A binder to this site must match a chemically mixed surface, where helices, loops and a short strand place acidic and amide side chains beside aliphatic ones. Each polar group it covers gives up water and needs a partner in return. The target is a methylated-DNA--protein-cysteine methyltransferase from Microctonus, and the binder is a nanobody, numbered sequentially along its chain. All structures are computed, and every verdict on binding comes from a prediction about the interface, with nothing measured.

Target sequence: MVIKVFTMNLNEYNNAVNLSKFKIIYGIHSSPFGNCLIGVTDDQIAICHLWFFDNLSDVCLKIMEDEWPGIELIEDKSVTNEIIKSIFSDVDDNVSIFLKGTDFQINVWEALMNIPKGNTVTYSDVAGMIENPKAIRAVATAIASNRIGYLVPCHRVFPKNNSNTKFRWGVQRKFAMLNYEKATKVIN

Starting nanobody: QVQLQESGGGLVQAGDSLRLSCAASGRTASKYDMGWFRQAPGKEREFVAGIQRSVDLTHYADFVKGRFTISRDNVKNTVYLQMNSLKPEDTAVYYCAAFGPGALLSNPEKAAYWGQGTQVTVSS

Folding the sequences together gives this model.
């Protein structure tokens, strides 16, 4: 899978919102990890939101509204179904993602994407990858704020003593994603 | 500030091996993550392999399928691409790129510096 990355820092994002240039198309679909809520930008068809849940789609939708305040959300499952197929099928799958955040958050999320499938690192490793080794707690906070599960691979990051690992979409789902990646890894 | 020089390209037969080298120079050259890209005529530049400075991790494009290996000699500030089982579709100009900390290695727009390229031609 080739992933093209679009980014906006918060100033660029706020300007785009103020000019009414930004809408999100969303849909709810099945995934290997349960139900998912996927949102894509209307201009680039870039994935900006990918959340996993078992029940209570209304709660998941409310969370999406809170993550994207003031943005028009348009349901269109036919658009999002094609993107879901690109993410989770064996077909040729170029996808785009859209990262909104502080420059620090974007740097952390991009660093996560340099962690290959089948590999894990520690939070201190990620802090080292961005050459800010003292910022381990800030790195952890940035990782926990990821809106795009699976594709921005926060599930590949563990504490050194991983007995108390955390994951926004549940610890069981974290391990399911790792196992899925091992089962679908292309042998190089 | 950082200068990258590729070498080791050439004309080979299908099934042969080549080893590309990328020598990095400049006062901060050792601080960069490194990657290899390739560009065939009429095509866009595409990611081949990347190696990170701060962790011992390598990343490969899917088409590599275990045929290529990226490695680094930190004493010489040199990155290598060992290319085995070469195919005619591997024919391209191969470029070395340097990336700032945490930059996405698979995205050519994130590269801070590029080498001049070395031609690899694989005849059938």
């Amino acid at each position: 899978m080739v992933i093209k990355v679009f980014t906006m820092n918060l100033n660029e994002y706020n300007n785009a919102v103020n000019l009414s240039k930004f809408k999100i198309i969303y849909g709810i679909h099945s995934s290997p990890f349960g139900n998912c809520l996927i949102g894509v930008t209307d201009d680039q068809i870039a994935i900006c939101h990918l959340w996993f849940f078992d029940n209570l789609s209304d709660v998941c939708l409310k969370i999406m509204e809170d993550e994207w305040p003031g943005i028009e959300l348009i349901e269109d499952k036919s658009v999002t179904n094609e993107i879901i197929k690109s993410i989770f099928s064996d077909v040729d799958d170029n996808v785009s993602i859209f990262l909104k955040g502080t420059d620090f958050q974007i740097n952390v999320w991009e660093a996560l994407m340099n962690i290959p499938k089948g590999n894990t690192v520690t939070y201190s490793d990620v802090a080292g990858m961005i050459e800010n080794p003292k910022a381990i707690r800030a790195v952890a906070t940035a990782i926990a704020s990821n809106r795009i599960g699976y594709l921005v691979p926060c599930h590949r990051v563990f504490p050194k003593n991983n007995s108390n690992t955390k994951f926004r979409w549940g610890v069981q789902r974290k391990f399911a994603m790792l196992n899925y990646e091992k089962a679908t890894k292309v042998i190089n | 500030q950082v200068q990258l020089q590729e070498s080791g390209g050439g004309l080979v037969q299908a099934g042969d091996s080549l080893r590309l080298s990328c020598a990095a120079s400049g006062r901060t050259a050792s601080k960069y993550d490194m990657g290899w890209f390739r560009q065939a005529p009429g095509k866009e530049r595409e990611f081949v392999a990347g190696i990170q400075r701060s962790v011992d991790l390598t990343h490969y494009a899917d088409f590599v399928k275990g045929r290529f290996t990226i490695s680094r000699d930190n004493v010489k500030n040199t990155v290598y691409l060992q290319m085995n089982s070469l195919k005619p579709e591997d024919t391209a100009v191969y470029y070395c790129a340097a990336f700032g900390p945490g930059a996405l290695l698979s995205n050519p727009e994130k590269a801070a510096y590029w080498g001049q390229g070395t031609q690899v031609t694989v005849s059938s």

In the starting model, the nanobody's CDR2 lies against target P116, N119, D125, M129 and E131. Its CDR3 hydrogen-bonds through the backbone to target N107, A111, N114 and M129, and reaches V5, E110 and M113 with side chains. Replacements are always in the binder, and each candidate is compared with the parent, the best design up to that point.

The first candidate, G102R/K110R in CDR3, ranks far lower than the parent. Binder G102 normally pairs its backbone with those of target A111 and M129, while K110 forms a salt bridge with target E110. The candidate cannot be placed on the target with confidence. So close a backbone approach may leave no room for arginine at 102, but this pair does not separate the two replacements.

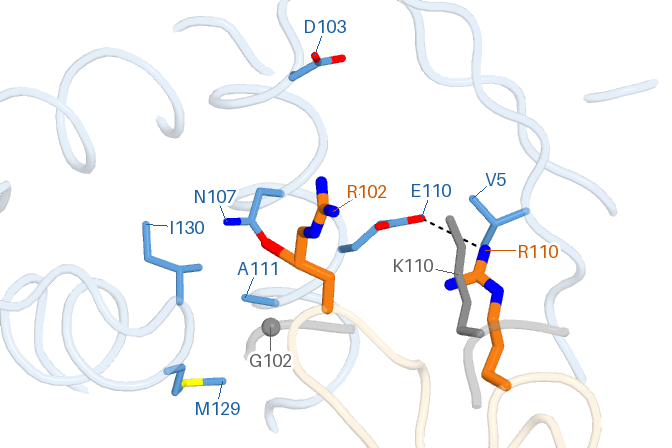
G102R/K110R near target E110, A111 and M129, with old side chains in gray, new ones in orange and target residues in blue. Dashes in these pictures mark polar contacts in a single prediction; the text counts only contacts that most of the models share.

Q52T, in CDR2, is predicted to be harmless but no improvement. The glutamine hydrogen-bonds to the backbone of target N114, whereas the shorter threonine only grazes that residue. Binder L57 also trades contact with target N119 for I115. The glutamine's hydrogen bond thus appears dispensable.

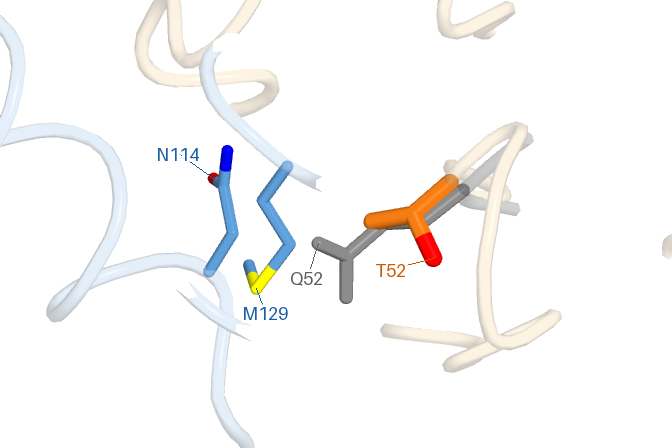
Q52T beside target N114 and M129.

With V55L/L104K, predicted affinity decreases sharply. In the parent, V55 of CDR2 rests against target D125 and M129, and L104 of CDR3 against target V5 and M113. No reliable binding geometry emerges for the candidate. A charge on that nonpolar patch could be costly, as could extra bulk at 55, and either might be responsible.

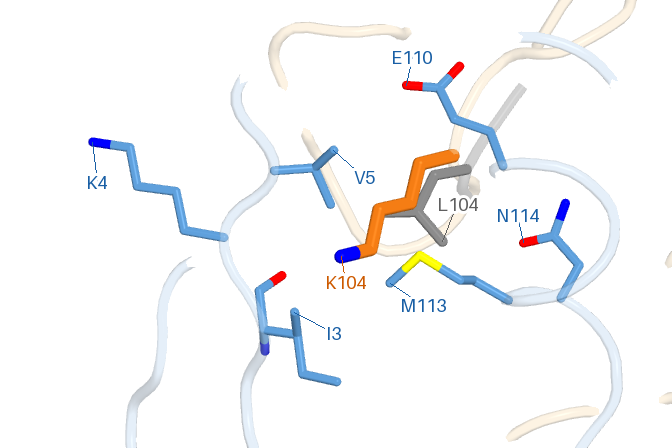
L104K, overlaid on the parent's pose, near target V5, E110 and M113.

Q52F ranks level with the parent. The ring replaces the hydrogen bond with packing against target N114 and M129, and binder S54 gains a hydrogen bond to the backbone of target G128. However, binder L104 loses contact with target V5, and L105 no longer rests on N114. The gains in CDR2 may be offset by these losses in CDR3.

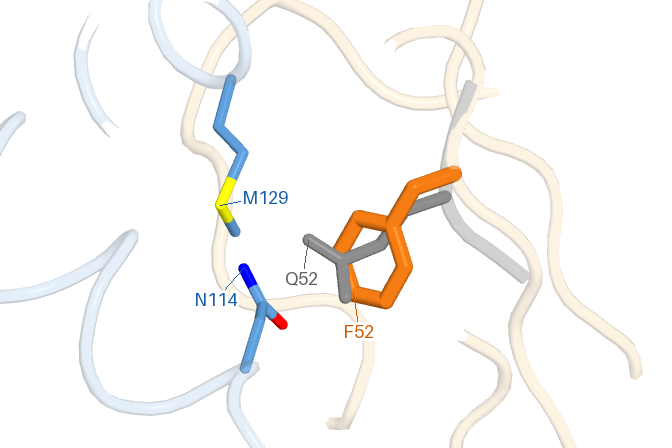
Q52F beside target N114 and M129.

Q52I is expected to be a stronger binder and becomes the parent. Isoleucine also exchanges the hydrogen bond for packing on target N114 and M129, but leaves the other contacts intact. A plausible reading is that it fills space that threonine leaves open, without the rearrangement that accompanies phenylalanine.

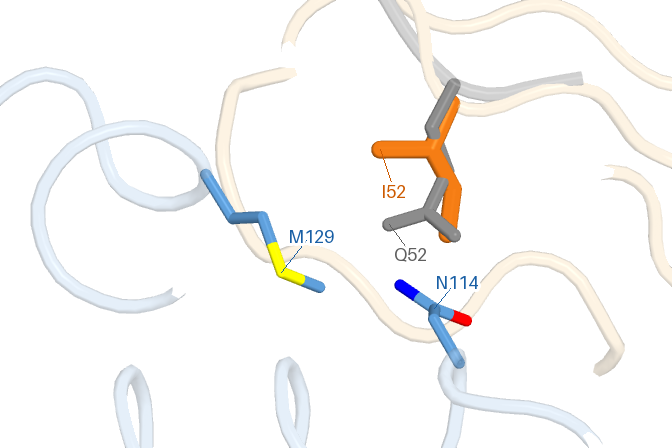
Q52I beside target N114 and M129.

L104F leaves predicted affinity essentially unchanged. Phenylalanine covers target V5 and M113 just as leucine does, so this nonpolar patch seems to accept a ring without rewarding it. Leucine stays.

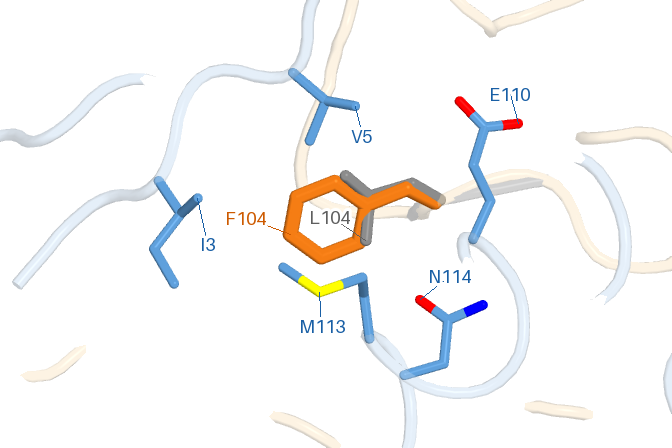
L104F near target I3, V5 and M113.

S106M/K110Y, in CDR3, is expected to hurt considerably. Binder S106 has no persistent contact, and methionine there only brushes target M113. Tyrosine at 110 gives up the salt bridge with target E110 for a hydrogen bond to the backbone of target V5. Framework residue D62 also loses its bond to the backbone of target M1. The missing charge pair is a likely cause, although two residues change together.

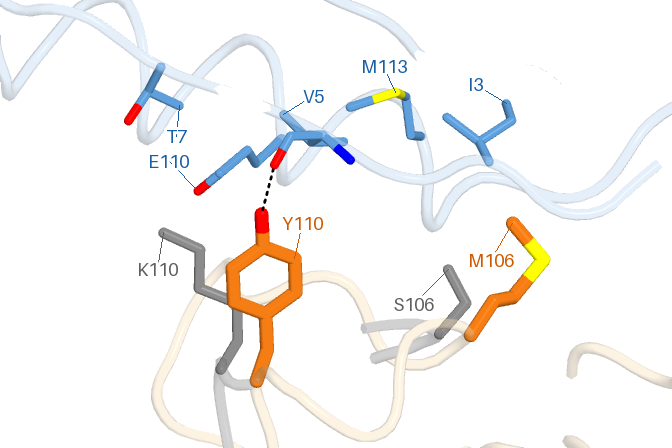
S106M/K110Y near target V5, E110 and M113.

K110Y alone also ranks far lower, so the methionine is not needed for a large loss. Here the tyrosine lies against target E110 and hydrogen-bonds to it. A neutral hydroxyl apparently cannot stand in for a positive charge opposite this carboxylate.

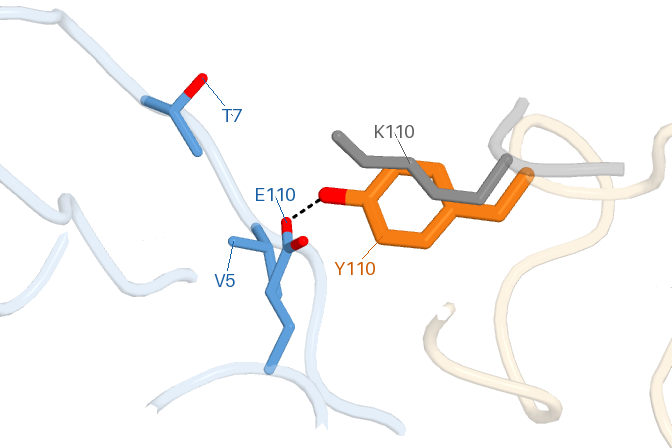
K110Y near target V5, T7 and E110.

Predicted affinity increases with A103K in CDR3, and the parent now carries Q52I/A103K. Position 103 keeps its backbone hydrogen bond to target N114, and the lysine side chain makes no direct contact of its own. The gains are next door: binder L104 now touches target E110 and bonds to it through the backbone, and binder K110 settles against it too. Added positive charge near the glutamate may help seat the loop.

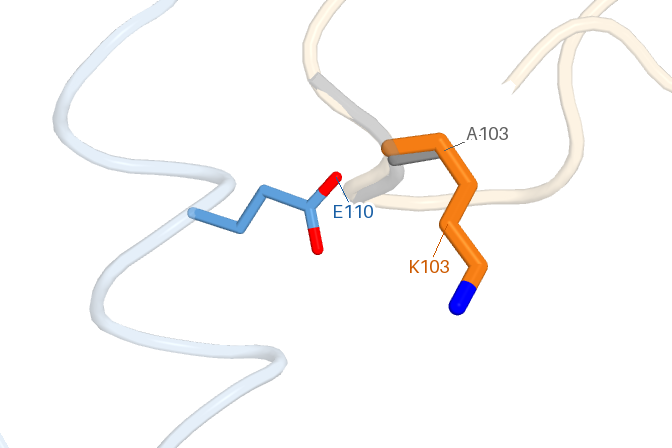
A103K near target E110.

V55L/L57R, in CDR2, is predicted to be very harmful. Leucine at 55 keeps the valine's contacts with target D125 and M129. Arginine at 57 abandons the leucine's packing around target P116 and hydrogen-bonds to the backbone of T120. Binder S54 loses a bond to the backbone of target M129, and Y60 loses contact with target N188. Uncovering the proline may matter, but V55L, present in both poorly ranked pairs that alter 55, is not cleared.

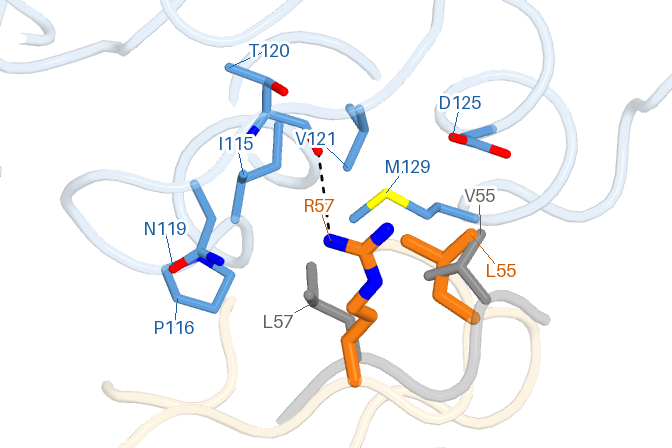
V55L/L57R near target P116, T120, D125 and M129.

G102K is expected to be a much weaker binder. The glycine's backbone pairing with target A111 and M129 gives way to a complex that cannot be modelled with confidence. This single replacement supports the idea that long side chains do not fit where the two backbones meet, which would also account for G102R/K110R.

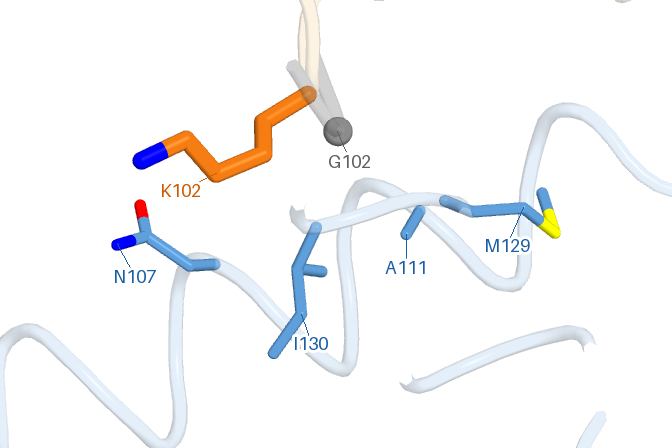
G102K near target N107, A111, M129 and I130.

L104Y ranks about the same as the parent. Tyrosine retains the backbone hydrogen bond to target E110 and the contact with M113, while its packing shifts from E110 to V5. Binder Y60 loses target N188. Like phenylalanine, this ring is accommodated with no evident advantage.

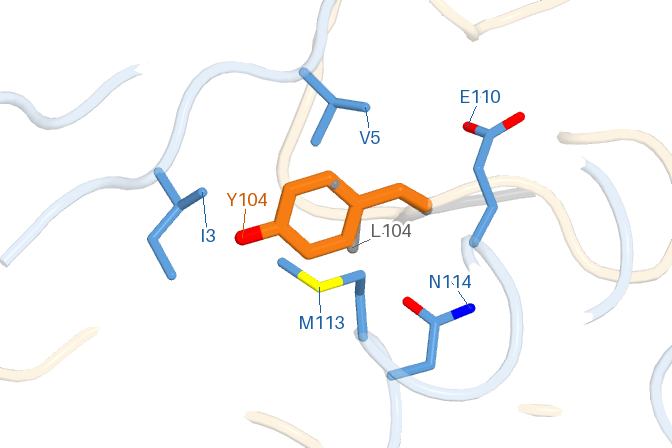
L104Y near target V5, E110 and M113.

L104M is likewise expected neither to help nor to hurt. Methionine lies on target V5 and M113 but lacks the leucine's contacts with E110. Binder K110 packs less closely on that glutamate, and S54 loses its bond to target M129. These details seem to matter little while a sizeable uncharged side chain covers M113.

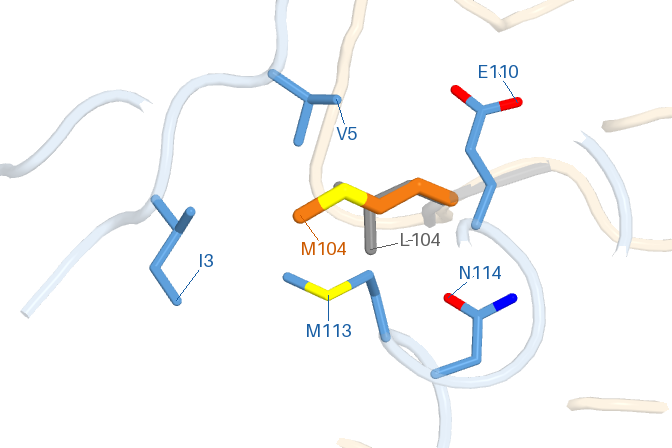
L104M near target V5, E110 and M113.

N107L/K110R, in CDR3, ranks higher, and both replacements join the parent. Binder N107 makes only glancing contact with target V5, whereas leucine packs against both I3 and V5, a good match for their aliphatic side chains. Arginine keeps the salt bridge and packing with target E110 and adds a hydrogen bond to the V5 backbone, as its broad guanidinium group allows. Binder L104 also gains contact with target N114. Neither replacement can be credited alone, but K110R is evidently compatible with this interface, which again points to G102R in the first candidate.

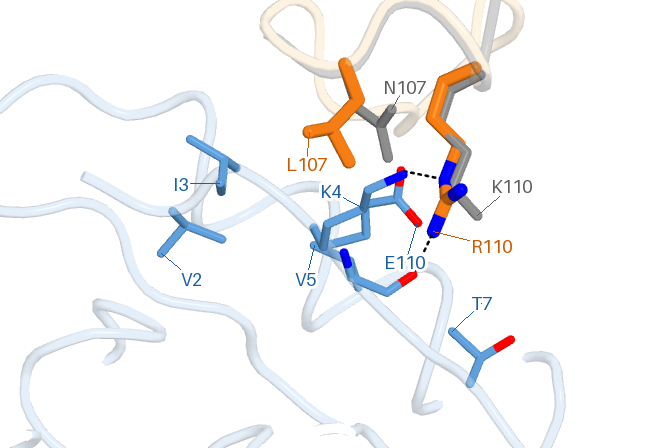
N107L/K110R near target I3, V5 and E110.

L57Y is expected to hurt. Leucine touches target P116, and tyrosine keeps that contact, extends to N119 and V121, and hydrogen-bonds to the backbone of T120. These added contacts do not explain the lower rank. Arginine reaches the same backbone in another lower-ranked candidate, so that bond is no assurance of a gain.

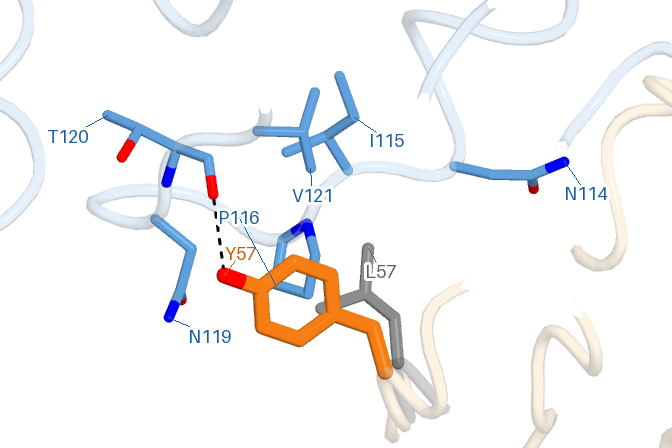
L57Y near target P116, N119, T120 and V121.

For S54V/K103E, predicted affinity decreases steeply. Valine in CDR2 turns the serine's slight contact with target G128 and M129 into packing. Glutamate at 103 keeps the backbone bond to target N114 but brings a negative charge close to target E110. Binder L104 loses its contacts with E110 and N114, although I52 gains target M129 and D62 bonds to M1. Repulsion would fit the earlier benefit of lysine at 103, but a cost from valine cannot be excluded.

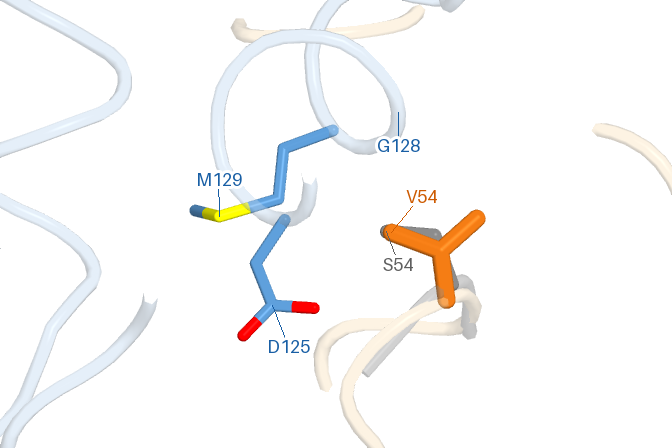
S54V near target D125, G128 and M129.

R53M/L104R ranks far below the parent. Methionine at 53 in CDR2 removes the salt bridge with target E131 and finds no lasting contact instead. Arginine at 104 still touches target M113 but loses E110 and N114. Binder L107 slips off target I3 and R110 packs less closely on E110, while I52 gains M129. Both the lost ion pair and a charge on the nonpolar patch could contribute.

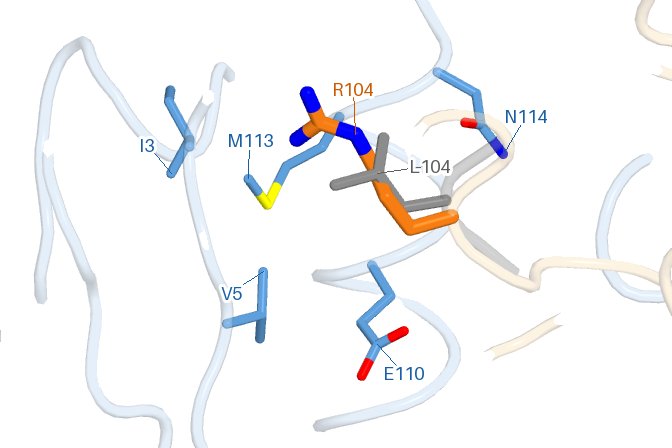
L104R near target V5, E110, M113 and N114.

The best design overall carries Q52I/A103K/N107L/K110R. It ranks far higher than the starting nanobody, and its interface is modelled with confidence.

Final nanobody: QVQLQESGGGLVQAGDSLRLSCAASGRTASKYDMGWFRQAPGKEREFVAGIIRSVDLTHYADFVKGRFTISRDNVKNTVYLQMNSLKPEDTAVYYCAAFGPGKLLSLPERAAYWGQGTQVTVSS

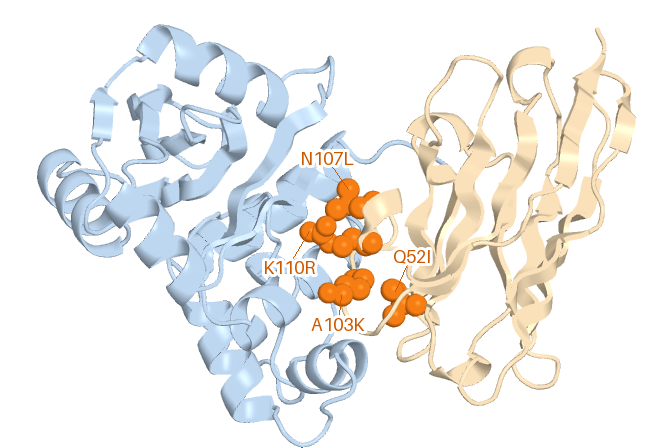
The final complex, with the target in pale blue, the binder in pale orange and the side chains that differ from the start as orange spheres.

The predictions favor a binder whose CDR3 backbone lies directly on the target, with glycine at 102 against target A111 and M129, and with residues 103 and 105 hydrogen-bonding to target N114. Around target E110 they favor positive charge, supplied by lysine at binder 103 and arginine or lysine at 110. The best design also keeps binder R53 paired with target E131.

Elsewhere they favor moderately sized aliphatic side chains: isoleucine at binder 52 against target N114, leucine at 57 on P116 and, in combination with R110, leucine at 107 on I3 and V5. Binder 104, over target M113, accepts leucine, methionine, phenylalanine or tyrosine about equally. The clearest things to avoid are a long side chain at 102 and tyrosine at 110 or 57. Glutamate at 103, positive charge at 57 or 104, leucine at 55, valine at 54 and loss of R53 are also suspect, though each appears only alongside another replacement.